Nanobody mutations against a Trichoderma DUF1330 protein

The starting design is a 124-residue nanobody that sits across helices and strands of its target, a DUF1330 domain-containing protein from Trichoderma.

Target sequence: MSAMSPFSELGVAEKAIRAILKTAAKDKPVYMLNLVRYREQAEYRLDDLPEIQALPPCSGWQAFHERYAPAFLKASEGTENEVLFYGKHMGILIGEAEDEWDDMILVKYRSADDFYEFITSEKYSLHAMPHRLAALQDKKWIVYEQNDV

Starting nanobody: EVQLVESGGGVVQPGGSLRLSCAASGFSVDDSINYWYRQAAGIERELIASIDGGGGTNYVDSVKGRFTISRDNSENTMYLQMNSLRAEDTGLYYCAAYISPFLLRRRQERNYYWGQGTLVTVSS

All structures and binding outcomes here are computed, not measured. Residues are numbered sequentially along each chain, without an antibody numbering scheme, and every mutation is in the binder.

In CDR1, D31 forms a salt bridge with target K88, and Y35 hydrogen-bonds to target E66. In CDR2, D52 meets target S59 and W61. CDR3 lies against the helix carrying target H65 and sets its F102 among target F64, Y68, A69, F72, V83 and I105. Each variant is built on, and compared with, the best design so far, called the working design.

In CDR1, S32 grazes target W61, while I33 rests against target W61, Q62 and E66. Would S32A+I33V be expected to raise or lower binding?

Prediction: Raise it, most likely. A32 still grazes target W61, and V33 keeps W61 and E66 but leaves Q62. Binder P101 also loses target L73. Smaller side chains may fit more easily here, though the contacts do not explain the gain. Both mutations are kept.

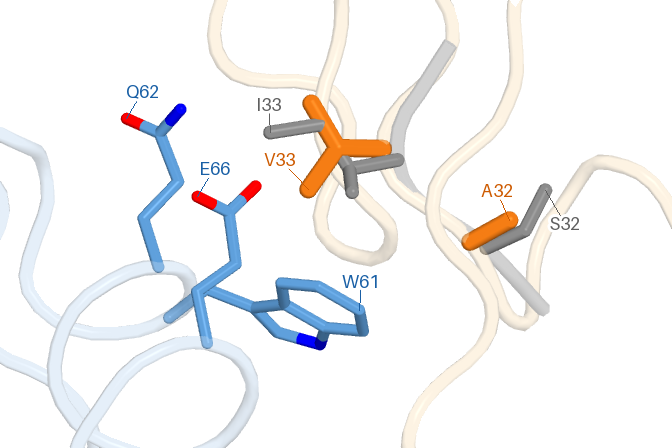
S32A+I33V beside target W61, Q62 and E66, with old side chains gray, new ones orange and target residues blue. These views use one predicted model apiece and draw its polar contacts as dashes; the discussion ignores those that don't recur across predictions.

G53 in CDR2 brushes target W61. In CDR3, Y98 lies against target H65 and E66, hydrogen-bonding to the H65 backbone, and L103 touches target Y86. Would the nanobody bind better or worse after G53L+Y98D+L103I?

Prediction: Far worse, apparently. No reliable binding arrangement emerges. An aspartate could be repelled by target E66, or leucine could crowd the space around glycine, but the effects cannot be separated. The working design stands.

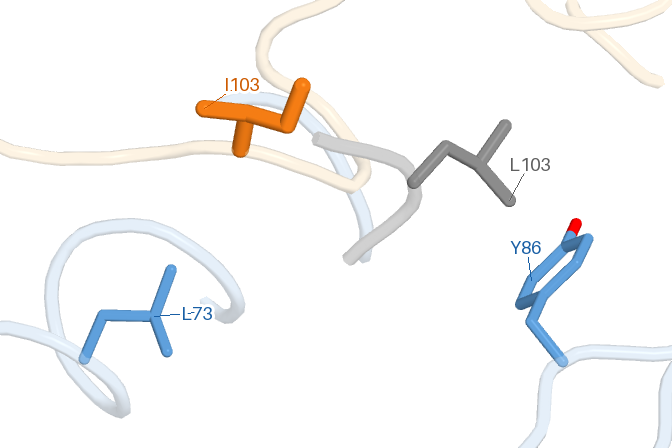
L103I near target L73 and Y86, with the variant laid onto the earlier design's pose.

Say we engineer G53T+Y98K into the binder, again replacing the glycine beside target W61 and the tyrosine against target H65 and E66. Gain, loss, or no real change in binding?

Prediction: A large loss, and neither mutation is kept. The binder cannot be placed with confidence, even though lysine might seem to complement target E66. This variant and the previous one both remove a glycine and an aromatic ring, so either feature may matter.

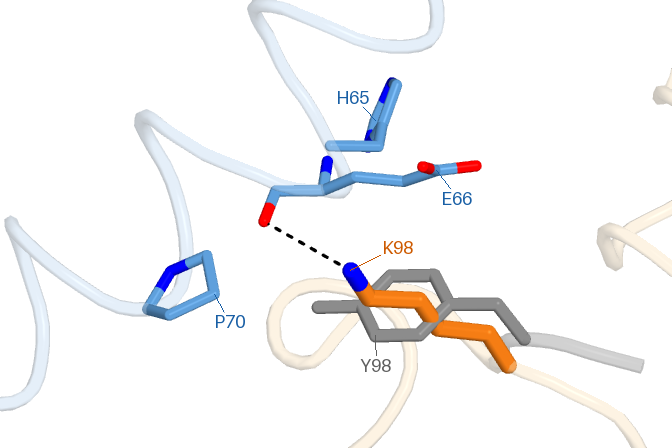
Y98K beside target H65, E66 and P70.

G54 in CDR2 makes only glancing contact with target W61, and binder Y98 still has its hydrogen bond to the target H65 backbone. Is G54L+Y98F a gain-of-affinity change?

Prediction: Yes, modelled affinity improves. L54 settles against target Y38 and W61, while F98 keeps target E66 but gives up H65. Binder D30 gains a backbone hydrogen bond with target K88, binder P101 and L103 reach target L73 and H65 respectively, and binder V33 leaves target E66. Covering two aromatic rings with leucine plausibly helps, although neither mutation is tested alone. Both carry forward.

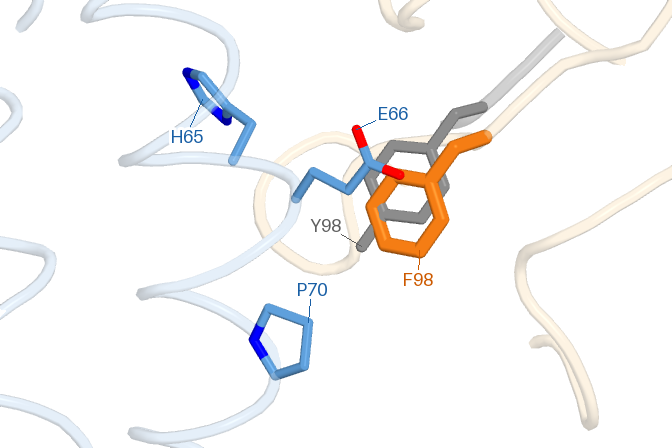
Y98F beside target H65, E66 and P70.

Binder D52 hydrogen-bonds to target S59 and leans on W61, while binder S100 nestles against target H65 and hydrogen-bonds to it. Relative to the working design, would D52N+S100K be expected to raise or lower binding?

Prediction: Lower it sharply, most likely. There is no dependable complex to inspect. Asparagine keeps roughly the shape of aspartate but removes its charge, and lysine may be too long for the space serine fills. Either could be responsible, and both are dropped.

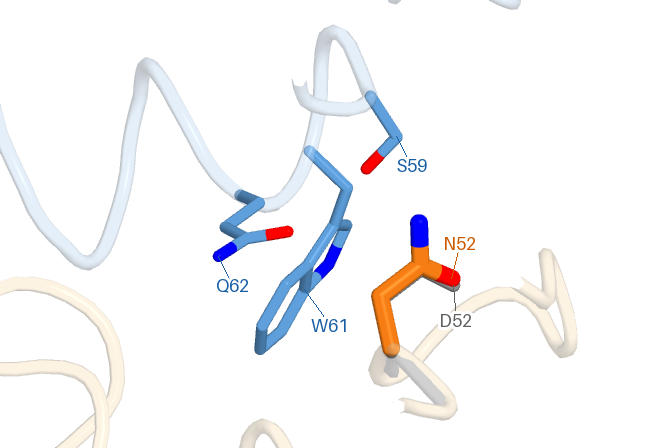
D52N near target S59, W61 and Q62, with the variant superimposed on the earlier design's pose.

D30 in CDR1 holds target K88 through a salt bridge and a backbone hydrogen bond, and binder D52 sits against target S59 and W61. Would the nanobody bind better or worse after D30Q+D52W?

Prediction: Much worse, apparently, with its position on the target left uncertain. Glutamine cannot form the salt bridge, and tryptophan may be too bulky beside target W61. The working design retains both aspartates.

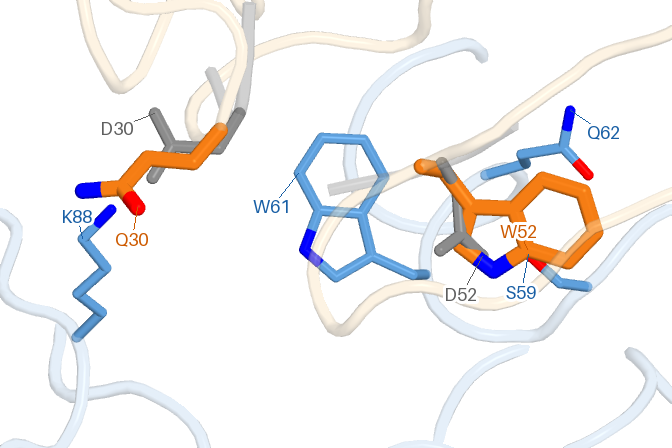
D30Q+D52W with target S59, W61, Q62 and K88.

In CDR3, L103 touches target H65 and Y86, whereas L104 and R106 have no lasting contact. Say we introduce L103V+L104R+R106P. Gain, loss, or no real change?

Prediction: Gain. V103 keeps only target Y86, R104 hydrogen-bonds to the backbone of target L84, and P106 stays off the target. Binder F102 loses target F72. Arginine's reach to a strand backbone may help, and proline may stiffen the loop, but the credit belongs to the set. All three join the working design.

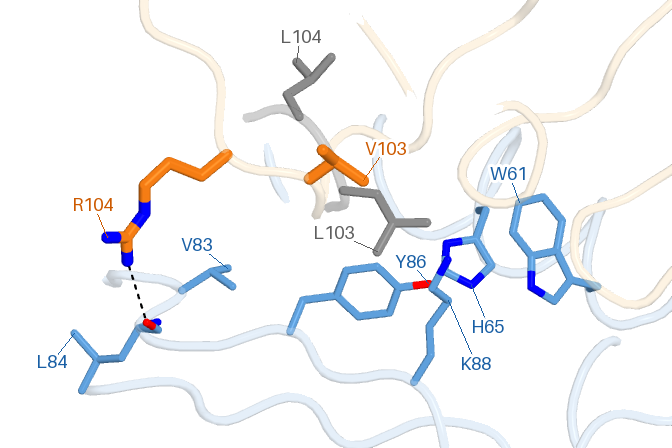
L103V+L104R with target W61, H65, V83, L84, Y86 and K88.

N58 in CDR2 skims target Q41 and S59, and R110 in CDR3 has no stable partner on the target. Is N58A+R110Q a gain-of-affinity change?

Prediction: Yes, computed affinity improves, and both mutations are adopted. Neither new residue holds a target contact. Binder R104 now hydrogen-bonds to the backbone of target V83, and binder P101 slips off target L73. The benefit may be indirect, as the contacts offer no clear cause.

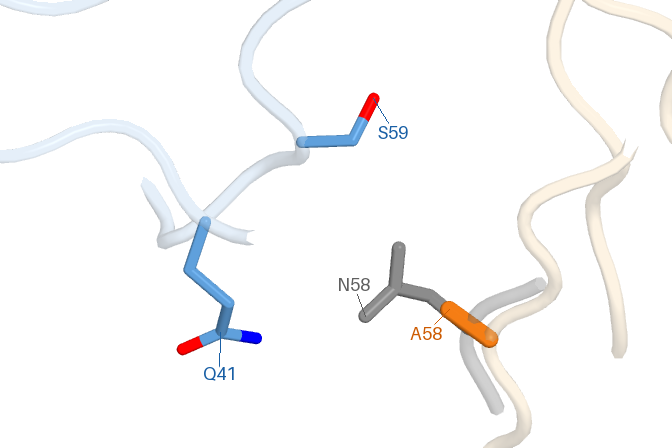
N58A near target Q41 and S59.

Neither V29 in CDR1 nor G56 in CDR2 consistently touches the target. Would V29L+G56N be expected to raise or lower binding?

Prediction: Neither; it would likely leave binding about the same. L29 remains out of contact and N56 only brushes target S59, probably too lightly to matter. The working design is unchanged.

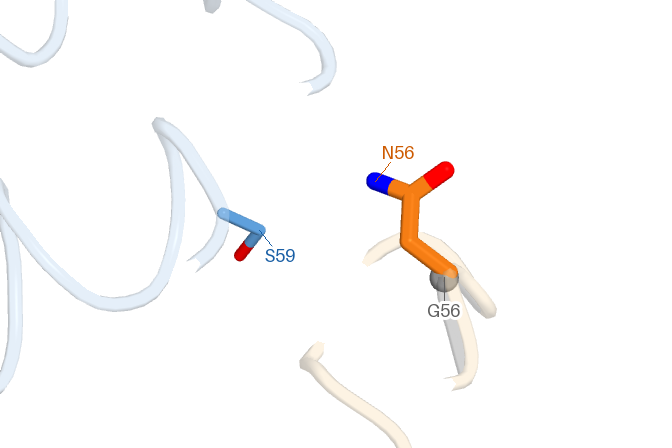
G56N near target S59.

In CDR3, R105 makes no regular contact, while Y112 hydrogen-bonds to target E66. Would the nanobody bind better or worse after R105I+Y112L?

Prediction: Neither, it should be similar. Neither I105 nor L112 engages the target, so the hydrogen bond disappears at no evident cost. It may be dispensable because binder Y35 also bonds to target E66. The pair is not carried forward.

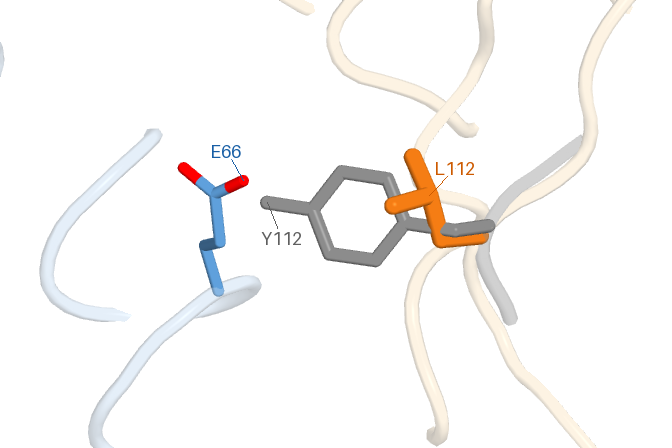
Y112L near target E66.

Say we make D52V+Y112H, replacing the aspartate that meets target S59 and W61 and the tyrosine bonded to target E66. Gain, loss, or no real change?

Prediction: A large loss, so the working design stays. V52 still rests on target W61, but its side chain cannot hydrogen-bond to S59. H112 loses target E66, while binder R104 gains a bond to the target L84 backbone. Since the previous variant tolerates losing Y112, D52V is the likelier cause, though histidine could have a cost of its own.

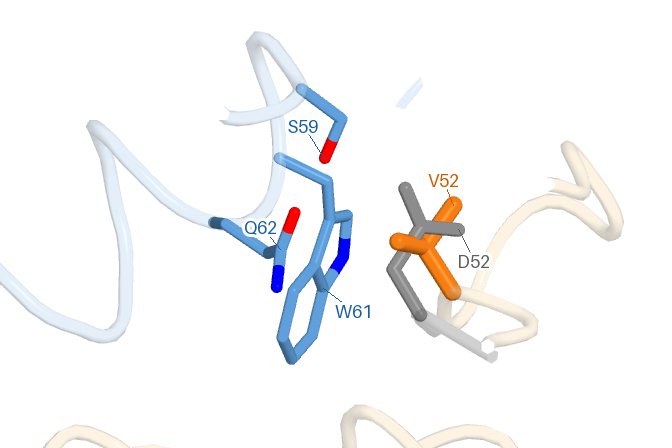
D52V beside target S59, W61 and Q62.

Binder V33 now lies against target W61 and Q62, and binder R104 bonds to the target V83 backbone. Is V33I+R104L, which restores two starting residues, a gain-of-affinity change?

Prediction: No, it is expected to reduce affinity. I33 touches the same two residues, and L104 contacts target V83 without a hydrogen bond. That suggests the arginine's bond is useful, although extra bulk at binder position 33 may also count. V33 and R104 remain.

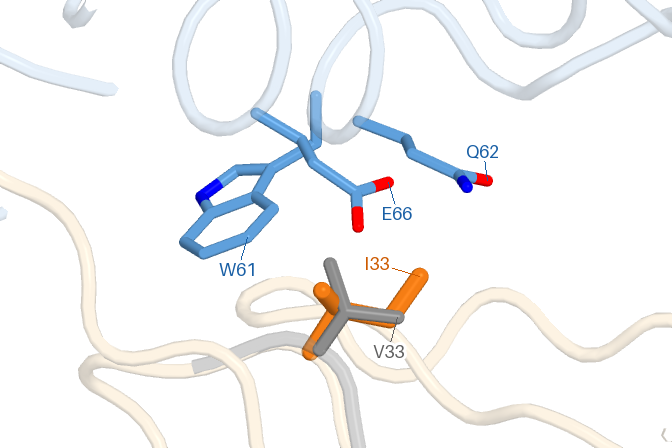
V33I beside target W61, Q62 and E66.

Binder G53 lies just within reach of target W61, and binder S100 hydrogen-bonds to target H65. Would G53P+S100A be expected to raise or lower binding?

Prediction: Lower it greatly, most likely, with no trustworthy placement on the target. Proline restricts a backbone that may need glycine's freedom, and alanine lacks serine's hydrogen-bonding hydroxyl. Either might explain the result, and neither is kept.

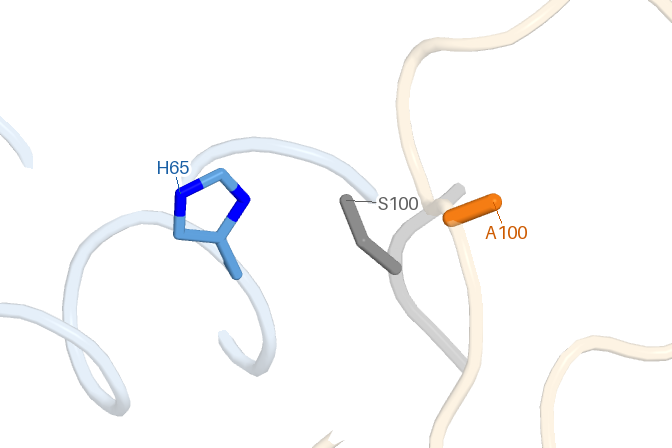
S100A beside target H65.

Binder V29 and R105 both lack a persistent target contact. Would the nanobody bind better or worse after V29L+R105I?

Prediction: Neither, binding should be similar. L29 and I105 stay clear of the interface too, in keeping with the earlier neutral variants containing each. The working design stays as it is.

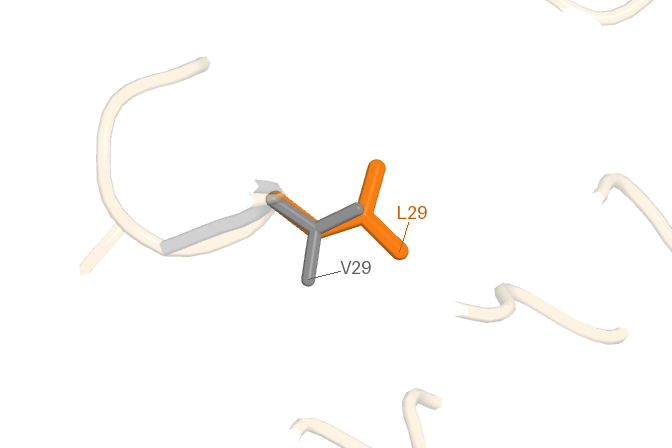
V29L, with no target residue close enough to be drawn.

Binder D30 pairs with target K88, A32 grazes target W61, and F98 rests on target E66. Say we engineer in D30Y+A32M+F98N. Gain, loss, or no real change?

Prediction: A large loss. Y30 lies against target K88 without a salt bridge, M32 still only grazes W61, and N98 adds a hydrogen bond to target E66. Binder V33 also reaches E66, but binder Y35 and Y112 lose their bonds to target Q62 and E66 respectively. The new contacts seem a poor trade for a charge pair and an aromatic ring, and the variant is set aside.

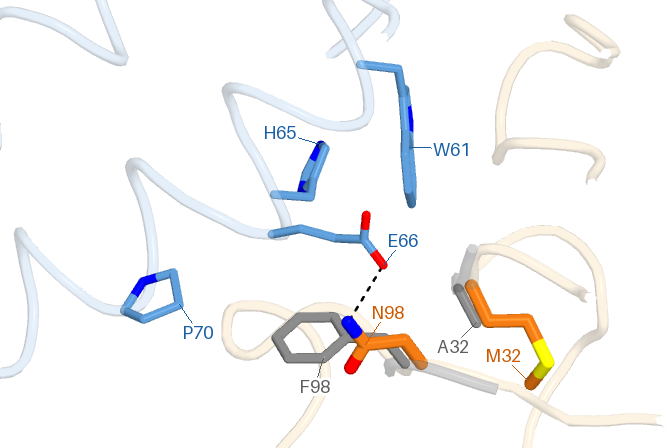
A32M+F98N with target W61, H65, E66 and P70.

Binder D31 forms a salt bridge with target K88, and binder S100 bonds to target H65. Is D31Y+S100L a gain-of-affinity change?

Prediction: No, modelled affinity falls steeply, and the pair is discarded. Y31 touches target Y86 and K88, and L100 touches target W61, H65 and Y86. Binder D30 and F102 gain packing too. However, both replaced residues' polar links vanish, as do the bonds from binder Y35 to target Q62 and binder Y112 to target E66. Added packing apparently cannot replace well-matched polar partners here.

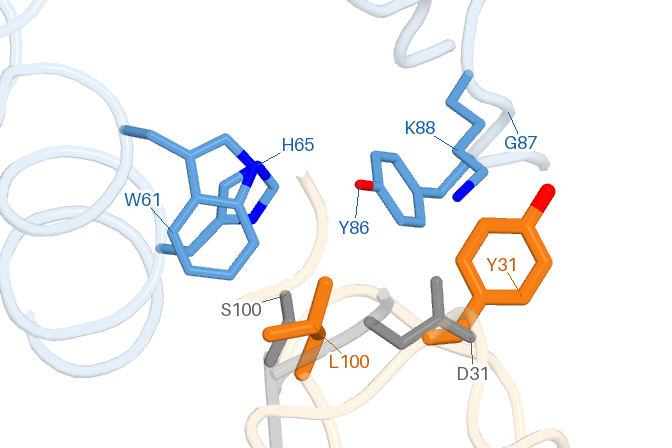
D31Y+S100L with target W61, H65, Y86, G87 and K88.

The best design overall carries S32A+I33V+G54L+N58A+Y98F+L103V+L104R+R106P+R110Q. It has a confidently modelled interface and is predicted to bind far better than the start.

Final nanobody: EVQLVESGGGVVQPGGSLRLSCAASGFSVDDAVNYWYRQAAGIERELIASIDGLGGTAYVDSVKGRFTISRDNSENTMYLQMNSLRAEDTGLYYCAAFISPFVRRPRQEQNYYWGQGTLVTVSS

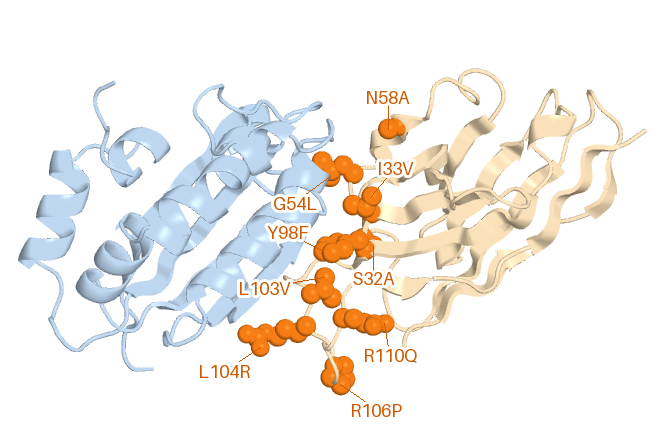
The final complex, with the target pale blue, the binder pale orange and side chains that differ from the start as orange spheres.

Against this target, the predictions favor hydrophobic contacts combined with specific polar partners. Binder F102, never varied, sits among target F64, Y68, A69, V83 and Y86, flanked by P101 on target A69 and P70 and V103 on target Y86. The favored designs also have small residues at 32 and 33, leucine at 54 against target Y38, W61 and D102, and an aromatic ring at 98 that needs no hydroxyl.

The favored polar residues are aspartates at binder 30 and 31 for target K88, aspartate at 52 for target S59, serine at 100 for target H65, and arginine at 104 for the target backbone around V83. Binder Y35, also never varied, bonds to target Q62 and E66. Binder positions 29, 56, 105 and 112 appear more forgiving.

Because the mutations come in groups, these preferences are inferences. The predictions argue against replacing binder G53, putting a charged or small polar residue at 98, or trading the three aspartates and S100 for hydrophobic bulk, even when that adds contact.